Researcher: The target is a DUF3006 domain-containing protein from Oceanobacillus iheyensis, and the binder is a nanobody.

Target sequence: MKGIIDRFEKDFAVILVEEQQKEYVLQKSNLPTGCTINSVVQIDERNGQLHVTLDYQQKKQLQDKATALRKALLNKKNPSKLKRKK

Starting nanobody: QVQLVESGGGLVQAGGSLKVSCAASGRTFSSLTMAWFRQAPGKEREFVSGINESGSTNYADSVKGRFTISRDNTKNTVSLQMDSLKPEDTAVYYCAATRLYLTDYSPAEFYAYWGQGTQVTVSS

Folding the sequences together gives this model.
Amino acid sequence: MKGIIDRFEKDFAVILVEEQQKEYVLQKSNLPTGCTINSVVQIDERNGQLHVTLDYQQKKQLQDKATALRKALLNKKNPSKLKRKK
Amino acid sequence: QVQLVESGGGLVQAGGSLKVSCAASGRTFSSLTMAWFRQAPGKEREFVSGINESGSTNYADSVKGRFTISRDNTKNTVSLQMDSLKPEDTAVYYCAATRLYLTDYSPAEFYAYWGQGTQVTVSS
């Protein structure tokens, strides 16, 4: 499945997956070299591990969709954005 | 909002078994990552076990082979079956949840929703 890197927080990256309307969290060390905010990635889960690869070909189209998803998630007041709920 | 209510705690003899359960409110349960944490008197809260929305699980080393986490998306519950209990397992057990898709379940800061806790006491 495809996602776009939304942000980095400490040792973690948050990836937006529009197809699922979901935020995925993984260790920055598990990202391929060259990942930055707005990078387009392919995500595959096997044995409870996320495998992530870069996808340059769809970068622009998915960036536009990620902008719309960020707005939708903010309107849902997602409390698990790693901003620490007390 | 997600509300979590634990049940099933109590007193059990060492070597015995106990099942704690957590009921979650709302229609979004199937999209939550669920976890159990515990806190013994004078200790920091520690991760026990987690299960994501795909059913993938993980366990703290101290409970592997003895504890089994499961979820029931039709009843909106997550359960922790605790076998071969030891006095060291005595703690308040907390249910926690997040809307994030996680594969590392152990950081408590990932969880936005917490239950009130249920006491588990293992006697010698």
């Amino acid at each position: 499945m495809k996602g776009i890197i939304d942000r980095f927080e400490k040792d973690f990256a948050v990836i937006l997956v529009e197809e699922q309307q979901k935020e995925y969290v993984l260790q920055k060390s598990n990202l391929p070299t060259g990942c930055t905010i707005n990078s387009v990635v392919q995500i595959d889960e096997r044995n409870g591990q996320l495998h992530v690869t870069l996808d340059y070909q769809q970068k622009k189209q998915l960036q536009d969709k990620a902008t719309a998803l960020r707005k939708a998630l903010l309107n849902k007041k997602n409390p698990s954005k790693l901003k620490r709920k007390k | 909002q997600v509300q979590l209510v634990e049940s099933g705690g109590g007193l059990v003899q060492a070597g015995g078994s106990l099942k704690v359960s957590c009921a979650a409110s709302g229609r979004t349960f199937s999209s939550l990552t669920m976890a159990w944490f515990r806190q013994a008197p004078g200790k920091e809260r520690e991760f026990v076990s987690g299960i994501n929305e795909s059913g993938s699980t993980n366990y703290a080393d101290s409970v592997k082979g003895r504890f089994t986490i499961s979820r029931d998306n039709t009843k909106n519950t997550v359960s922790l079956q605790m076998d071969s209990l030891k006095p060291e397992d005595t703690a308040v057990y907390y249910c926690a949840a997040t809307r994030l898709y996680l594969t590392d379940y152990s950081p408590a800061e990932f969880y936005a929703y917490w239950g009130q806790g249920t006491q588990v006491t293992v006697s010698s």

Where do they meet?

Modeller: Along the target's strands. With each chain numbered sequentially, not by an antibody scheme, the binder's CDR3 residue Y101 pairs backbone to backbone with target E23 and V25, while all three CDRs touch target K22. Every structure and binding effect here is computed, not measured.

Researcher: Call the best design so far the incumbent. Would you expect E53M with L100Y to loosen its hold?

Modeller: Yes, the predicted hold loosens. Binder E53, in CDR2, forms a salt bridge with target K22, and CDR3's L100 rests against target E23 and V25. Methionine cannot keep that bridge, but the mutant has no reliable pose, so either mutation could be responsible.

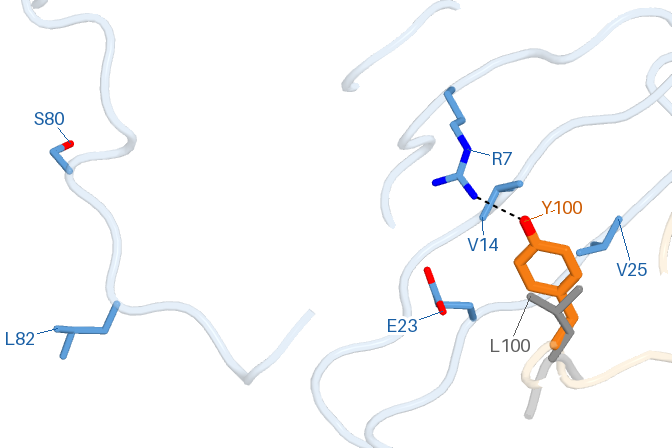
L100Y near target E23 and V25, with the old side chain gray, the new one orange and target residues blue. Here and below, any dashes link polar atoms that lie close in one sampled model; the text follows the consensus of the predictions, so the two can differ.

Researcher: Is S54I with L102Q likely to strengthen binding?

Modeller: No, it probably weakens it greatly. CDR2's S54 only grazes target E45, whereas CDR3's L102 lies against target V25. The new contacts are uncertain, but polar glutamine may be a poor partner for that valine.

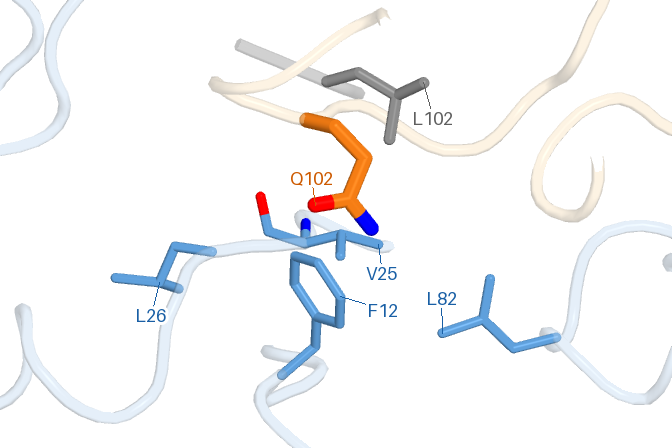
L102Q, overlaid on the earlier pose, near target F12 and V25.

Researcher: Briefly, how does L100V with T103G change binding?

Modeller: It sharply erodes predicted binding, leaving no dependable pose. Valine shortens the side chain covering target E23 and V25, and glycine removes the one touching target G48 and L50. CDR3 plausibly loses packing in both places.

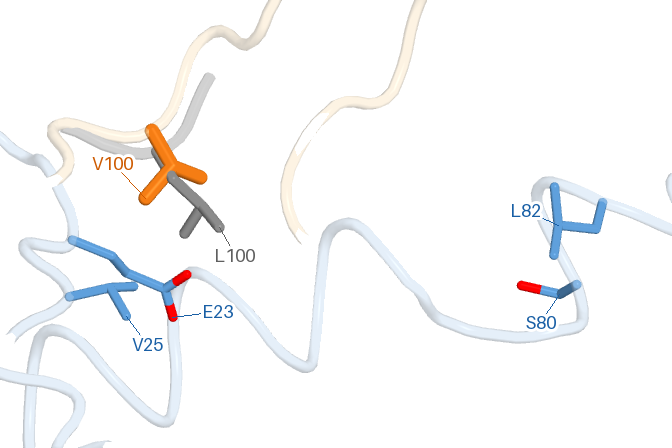
L100V near target E23 and V25.

Researcher: Should I worry that S56L might wreck binding?

Modeller: No, it is predicted to enhance it. This CDR2 serine hardly reaches target G48, while leucine settles against it. Glycine leaves its backbone accessible, and a larger nonpolar side chain probably covers it better. S56L joins the incumbent.

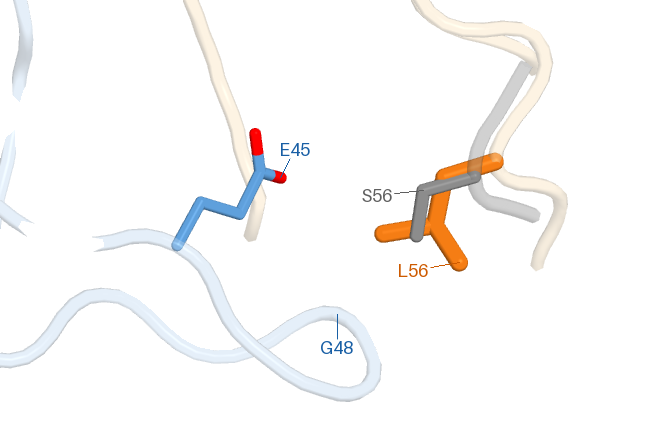
S56L near target E45 and G48.

Researcher: Would S31L with F110M loosen the hold?

Modeller: Yes, the modelled hold loosens considerably. CDR1's S31 makes a backbone hydrogen bond with target K22, and CDR3's F110 sits against target F12 and V25. Leucine might crowd the first spot, or methionine fit the second poorly, but the mutant cannot be placed with confidence.

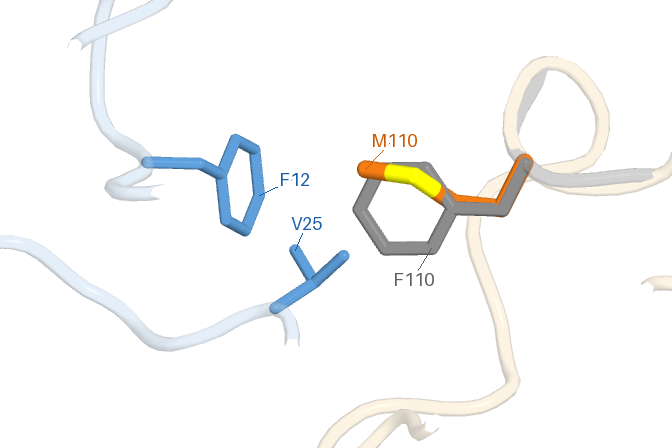
F110M, overlaid on the earlier pose, near target F12 and V25.

Researcher: Is E53D with F110Y likely to make binding stronger?

Modeller: No, it is predicted to be far weaker, with no settled pose. Aspartate keeps the charge but may fall short of target K22, while tyrosine brings a hydroxyl toward the target's nonpolar F12 and V25. Even conservative mutations can be costly.

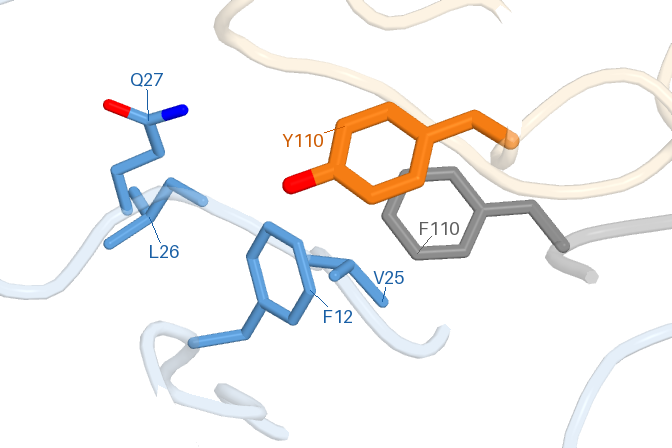
F110Y near target F12, V25 and Q27.

Researcher: What does P107A do?

Modeller: It erodes computed binding. CDR3's P107 brushes target F12, and alanine makes no lasting contact, although binder Y101 gains packing against target L50. Those contacts hardly explain the loss; perhaps proline's rigidity helps shape the loop.

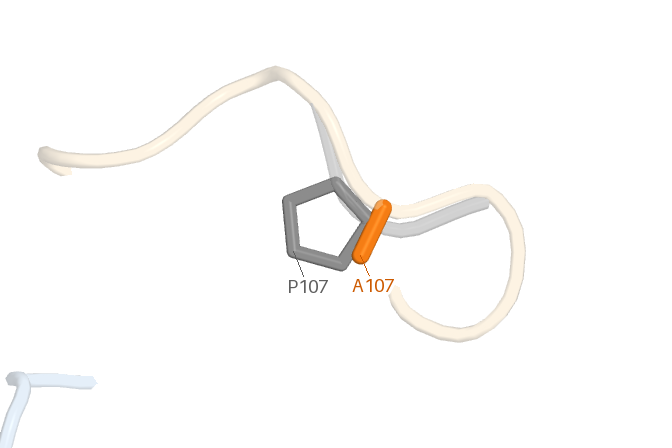
P107A, with the old binder overlaid on the new pose and no target residue close enough to draw.

Researcher: I'm worried D104R with F110L might ruin binding. Should I be?

Modeller: No, binding is predicted to improve. In CDR3, D104 skims target Q27, and arginine finds no steady partner. L110 keeps the contact with target F12 but gives up V25, while binder P107 now presses against F12. The loop may sit better, though neither mutation can be credited alone. Both are carried forward.

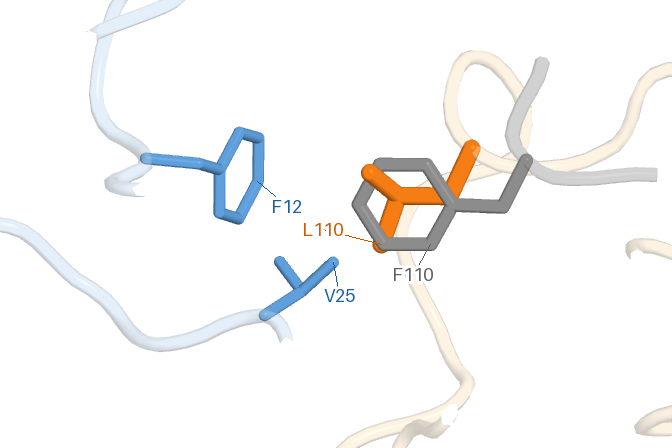
F110L near target F12 and V25.

Researcher: Would you expect T103V to slacken the grip?

Modeller: Yes, the predicted grip slackens greatly. The incumbent's T103 touches target L50, and valine is almost the same shape, yet no trustworthy pose remains. That suggests the threonine hydroxyl matters, although its target contacts don't show why.

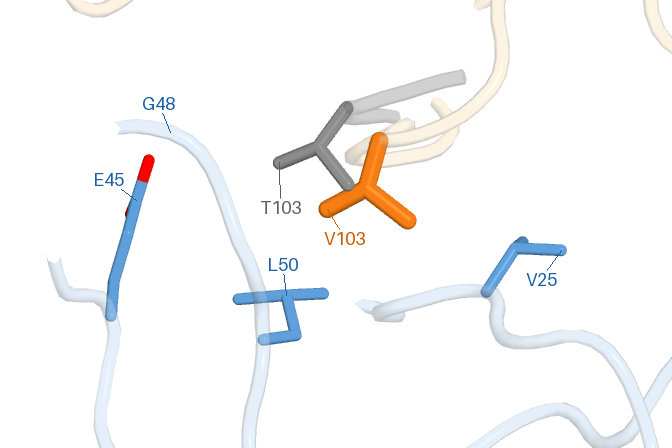
T103V, overlaid on the earlier pose, near target E45, G48 and L50.

Researcher: Is R99I with L110R likely to strengthen binding?

Modeller: No, a steep drop is expected. CDR3's R99 makes a backbone hydrogen bond with target K22, and binder L110 leans on target F12. The mutant's placement is unclear, but branched isoleucine could disturb that backbone, and arginine brings charge to a hydrophobic patch.

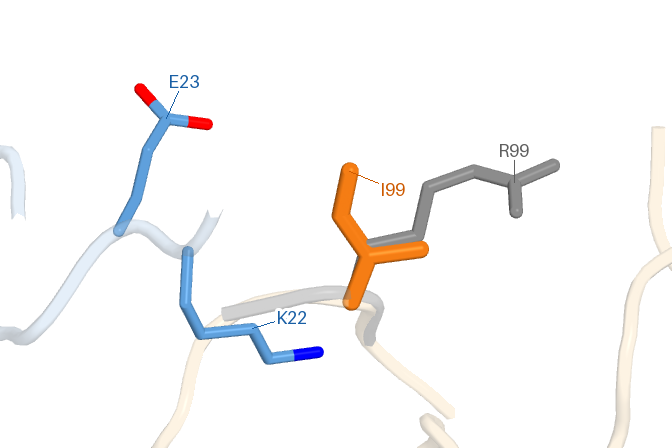
R99I, overlaid on the earlier pose, near target K22 and E23.

Researcher: How does Y101F with L110P change binding?

Modeller: It severely erodes modelled binding, and the pose becomes uncertain. Besides its backbone pairing, binder Y101 nestles against target K22, Y24 and E45 and hydrogen-bonds to E45. Phenylalanine lacks the hydroxyl for that bond, and proline may distort CDR3 near target F12.

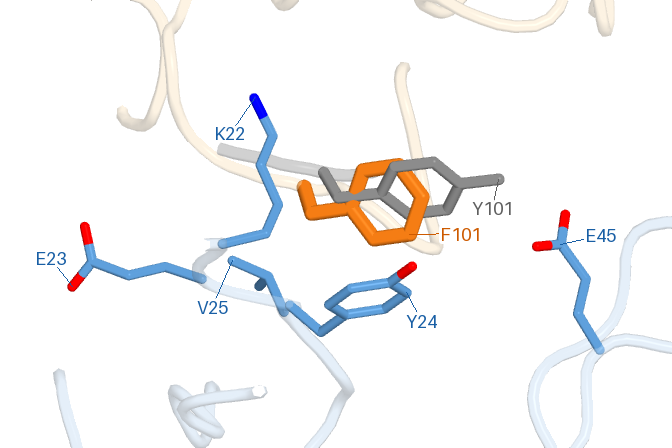
Y101F, overlaid on the earlier pose, near target K22, Y24 and E45.

Researcher: Is E53P cause for concern?

Modeller: Yes, binding is predicted to worsen greatly, with no convincing pose. Proline removes the charge that pairs with target K22 and also constrains the CDR2 backbone, so the loss may reflect either effect.

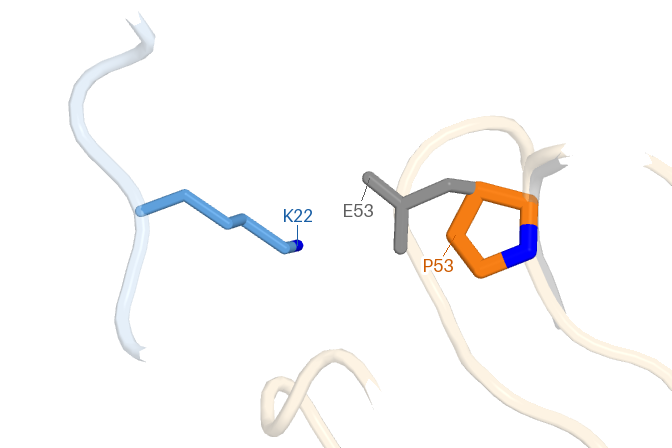
E53P, overlaid on the earlier pose, near target K22.

Researcher: Would Y101F with L110V loosen the hold?

Modeller: Yes, the computed hold is far looser, and the new contacts are unresolved. The hydroxyl that bonds to target E45 is again missing, and valine has less reach toward target F12. Y101F is the shared suspect, but both mutants carrying it also alter binder position 110.

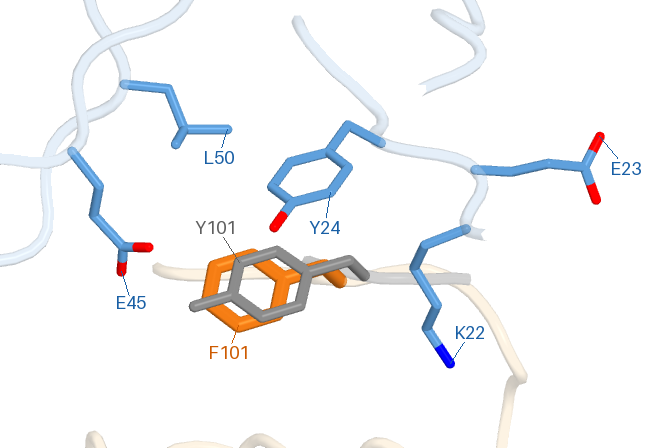
Y101F, overlaid on the earlier pose, near target Y24, E45 and L50.

Researcher: Is stronger binding likely from L100V with T103I?

Modeller: No, much weaker binding is predicted, without a clear pose. Valine may cover target E23 and V25 less well than leucine, and isoleucine trades threonine's hydroxyl for extra bulk beside target L50.

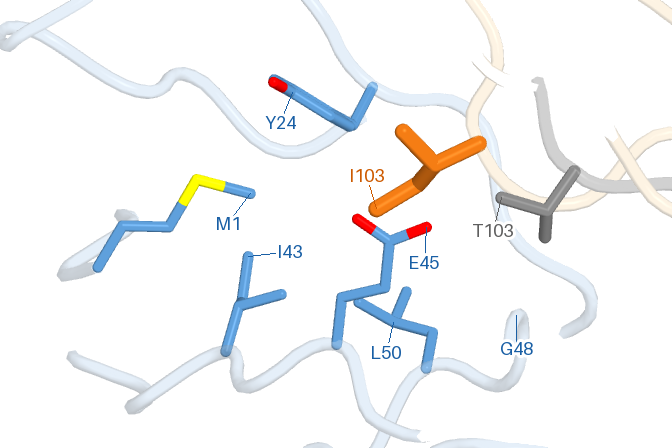
T103I near target Y24, E45, G48 and L50.

Researcher: Explain briefly how Y101W changes binding.

Modeller: It erodes predicted binding heavily, and the binder has no assured placement. Tryptophan is still aromatic, but it may be too large for tyrosine's spot among target K22, Y24 and E45, and it has no hydroxyl to offer E45.

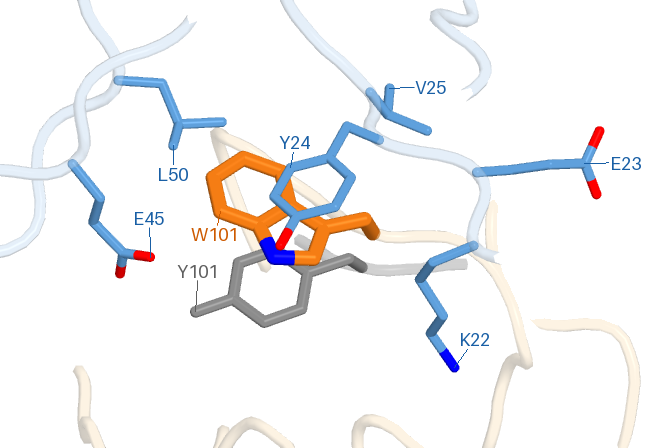
Y101W, overlaid on the earlier pose, near target K22, Y24 and E45.

Researcher: Should I worry about L100R with Y105L?

Modeller: No, the pair is expected to enhance binding. Where leucine only lies against target E23 and V25, R100 keeps the V25 contact and forms salt bridges with target E9 and E23, apparently outweighing the like charge of nearby target R7. Binder T103 also gains contact with target E45, and binder L110 with target V25. Binder position 105 has no stable target contact before or after, so arginine is the likelier cause, though no mutant isolates it. Both mutations enter the incumbent.

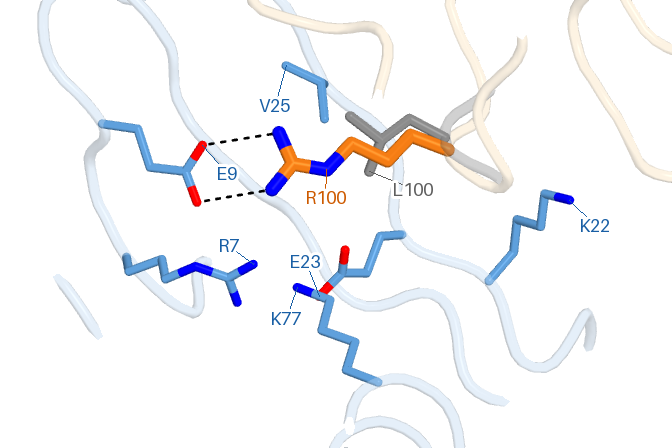
L100R, with the old binder overlaid on the new pose, near target R7, E9, E23 and V25.

Researcher: Would you expect N58E with A112D to loosen the hold?

Modeller: No, the predicted hold is about the same. Neither position, in CDR2 and CDR3 respectively, engages the target steadily before or after. Binder Y101 loses its packing against target K22 and E45 and its hydrogen bond to E45, but gains contact with target L50 and a hydrogen bond to the target's G48 backbone. These may roughly cancel. The incumbent stays.

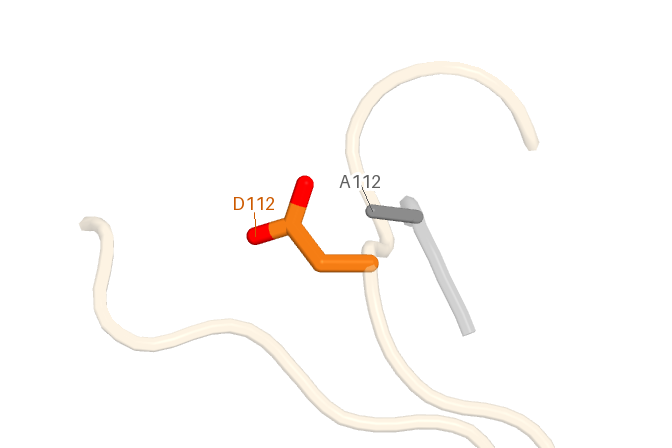
A112D, with no target residue close enough to draw.

Researcher: Is L56A with R100H likely to strengthen binding?

Modeller: No, modelled binding weakens drastically, and the pose is in doubt. Alanine probably cannot cover target G48 as leucine does, and histidine, shorter than arginine and mostly neutral, is ill suited to bridging target E9 and E23.

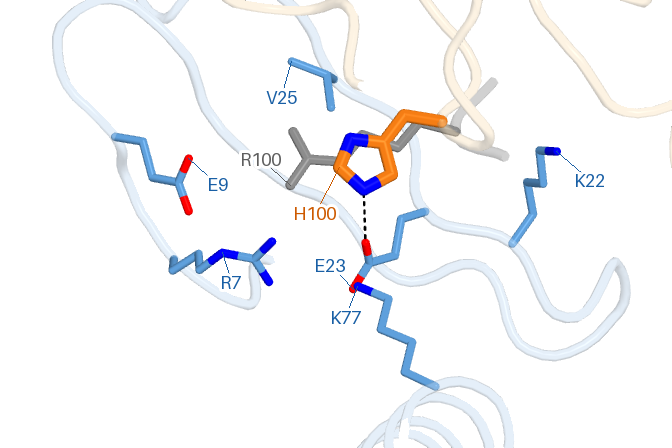
R100H near target R7, E9, E23 and V25.

Researcher: Which design comes out best overall?

Modeller: The one carrying S56L, L100R, D104R, Y105L and F110L. It is predicted to bind far better than the start, with a confidently modelled interface.

Final sequence: QVQLVESGGGLVQAGGSLKVSCAASGRTFSSLTMAWFRQAPGKEREFVSGINESGLTNYADSVKGRFTISRDNTKNTVSLQMDSLKPEDTAVYYCAATRRYLTRLSPAELYAYWGQGTQVTVSS

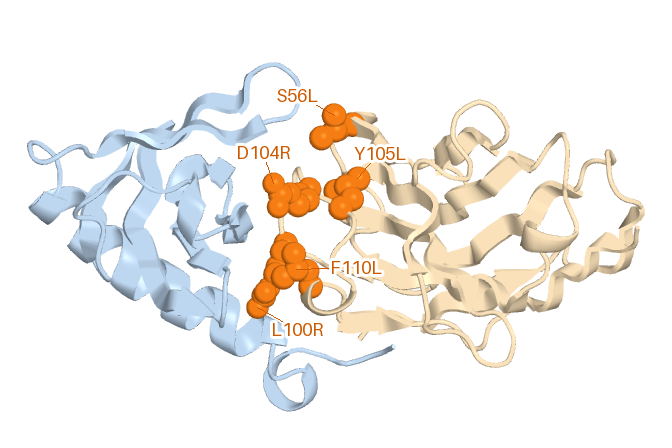
The final complex, with the target pale blue, the binder pale orange and side chains that differ from the start as orange spheres.

Researcher: So what does this target want from a binder?

Modeller: The predictions favor a CDR3 paired with the target strand at E23 and V25, with tyrosine at binder position 101 and a long, positive side chain at 100 to reach target E9 and E23. They favor leucines at binder positions 102 and 110 and proline at 107 around the target's hydrophobic F12 and V25, and threonine at 103 beside target E45, G48 and L50. In CDR2, they favor leucine at 56 over target G48 and glutamate at 53 for target K22, which also makes backbone hydrogen bonds with binder S31 and R99.

The clearest things to avoid are E53P, Y101W, T103V and P107A, each of which lowers predicted binding alone. Short or ring-bearing residues at 100, glutamine at 102, phenylalanine at 101 and charge at 110 also look unfavorable, though that evidence comes only from paired mutations.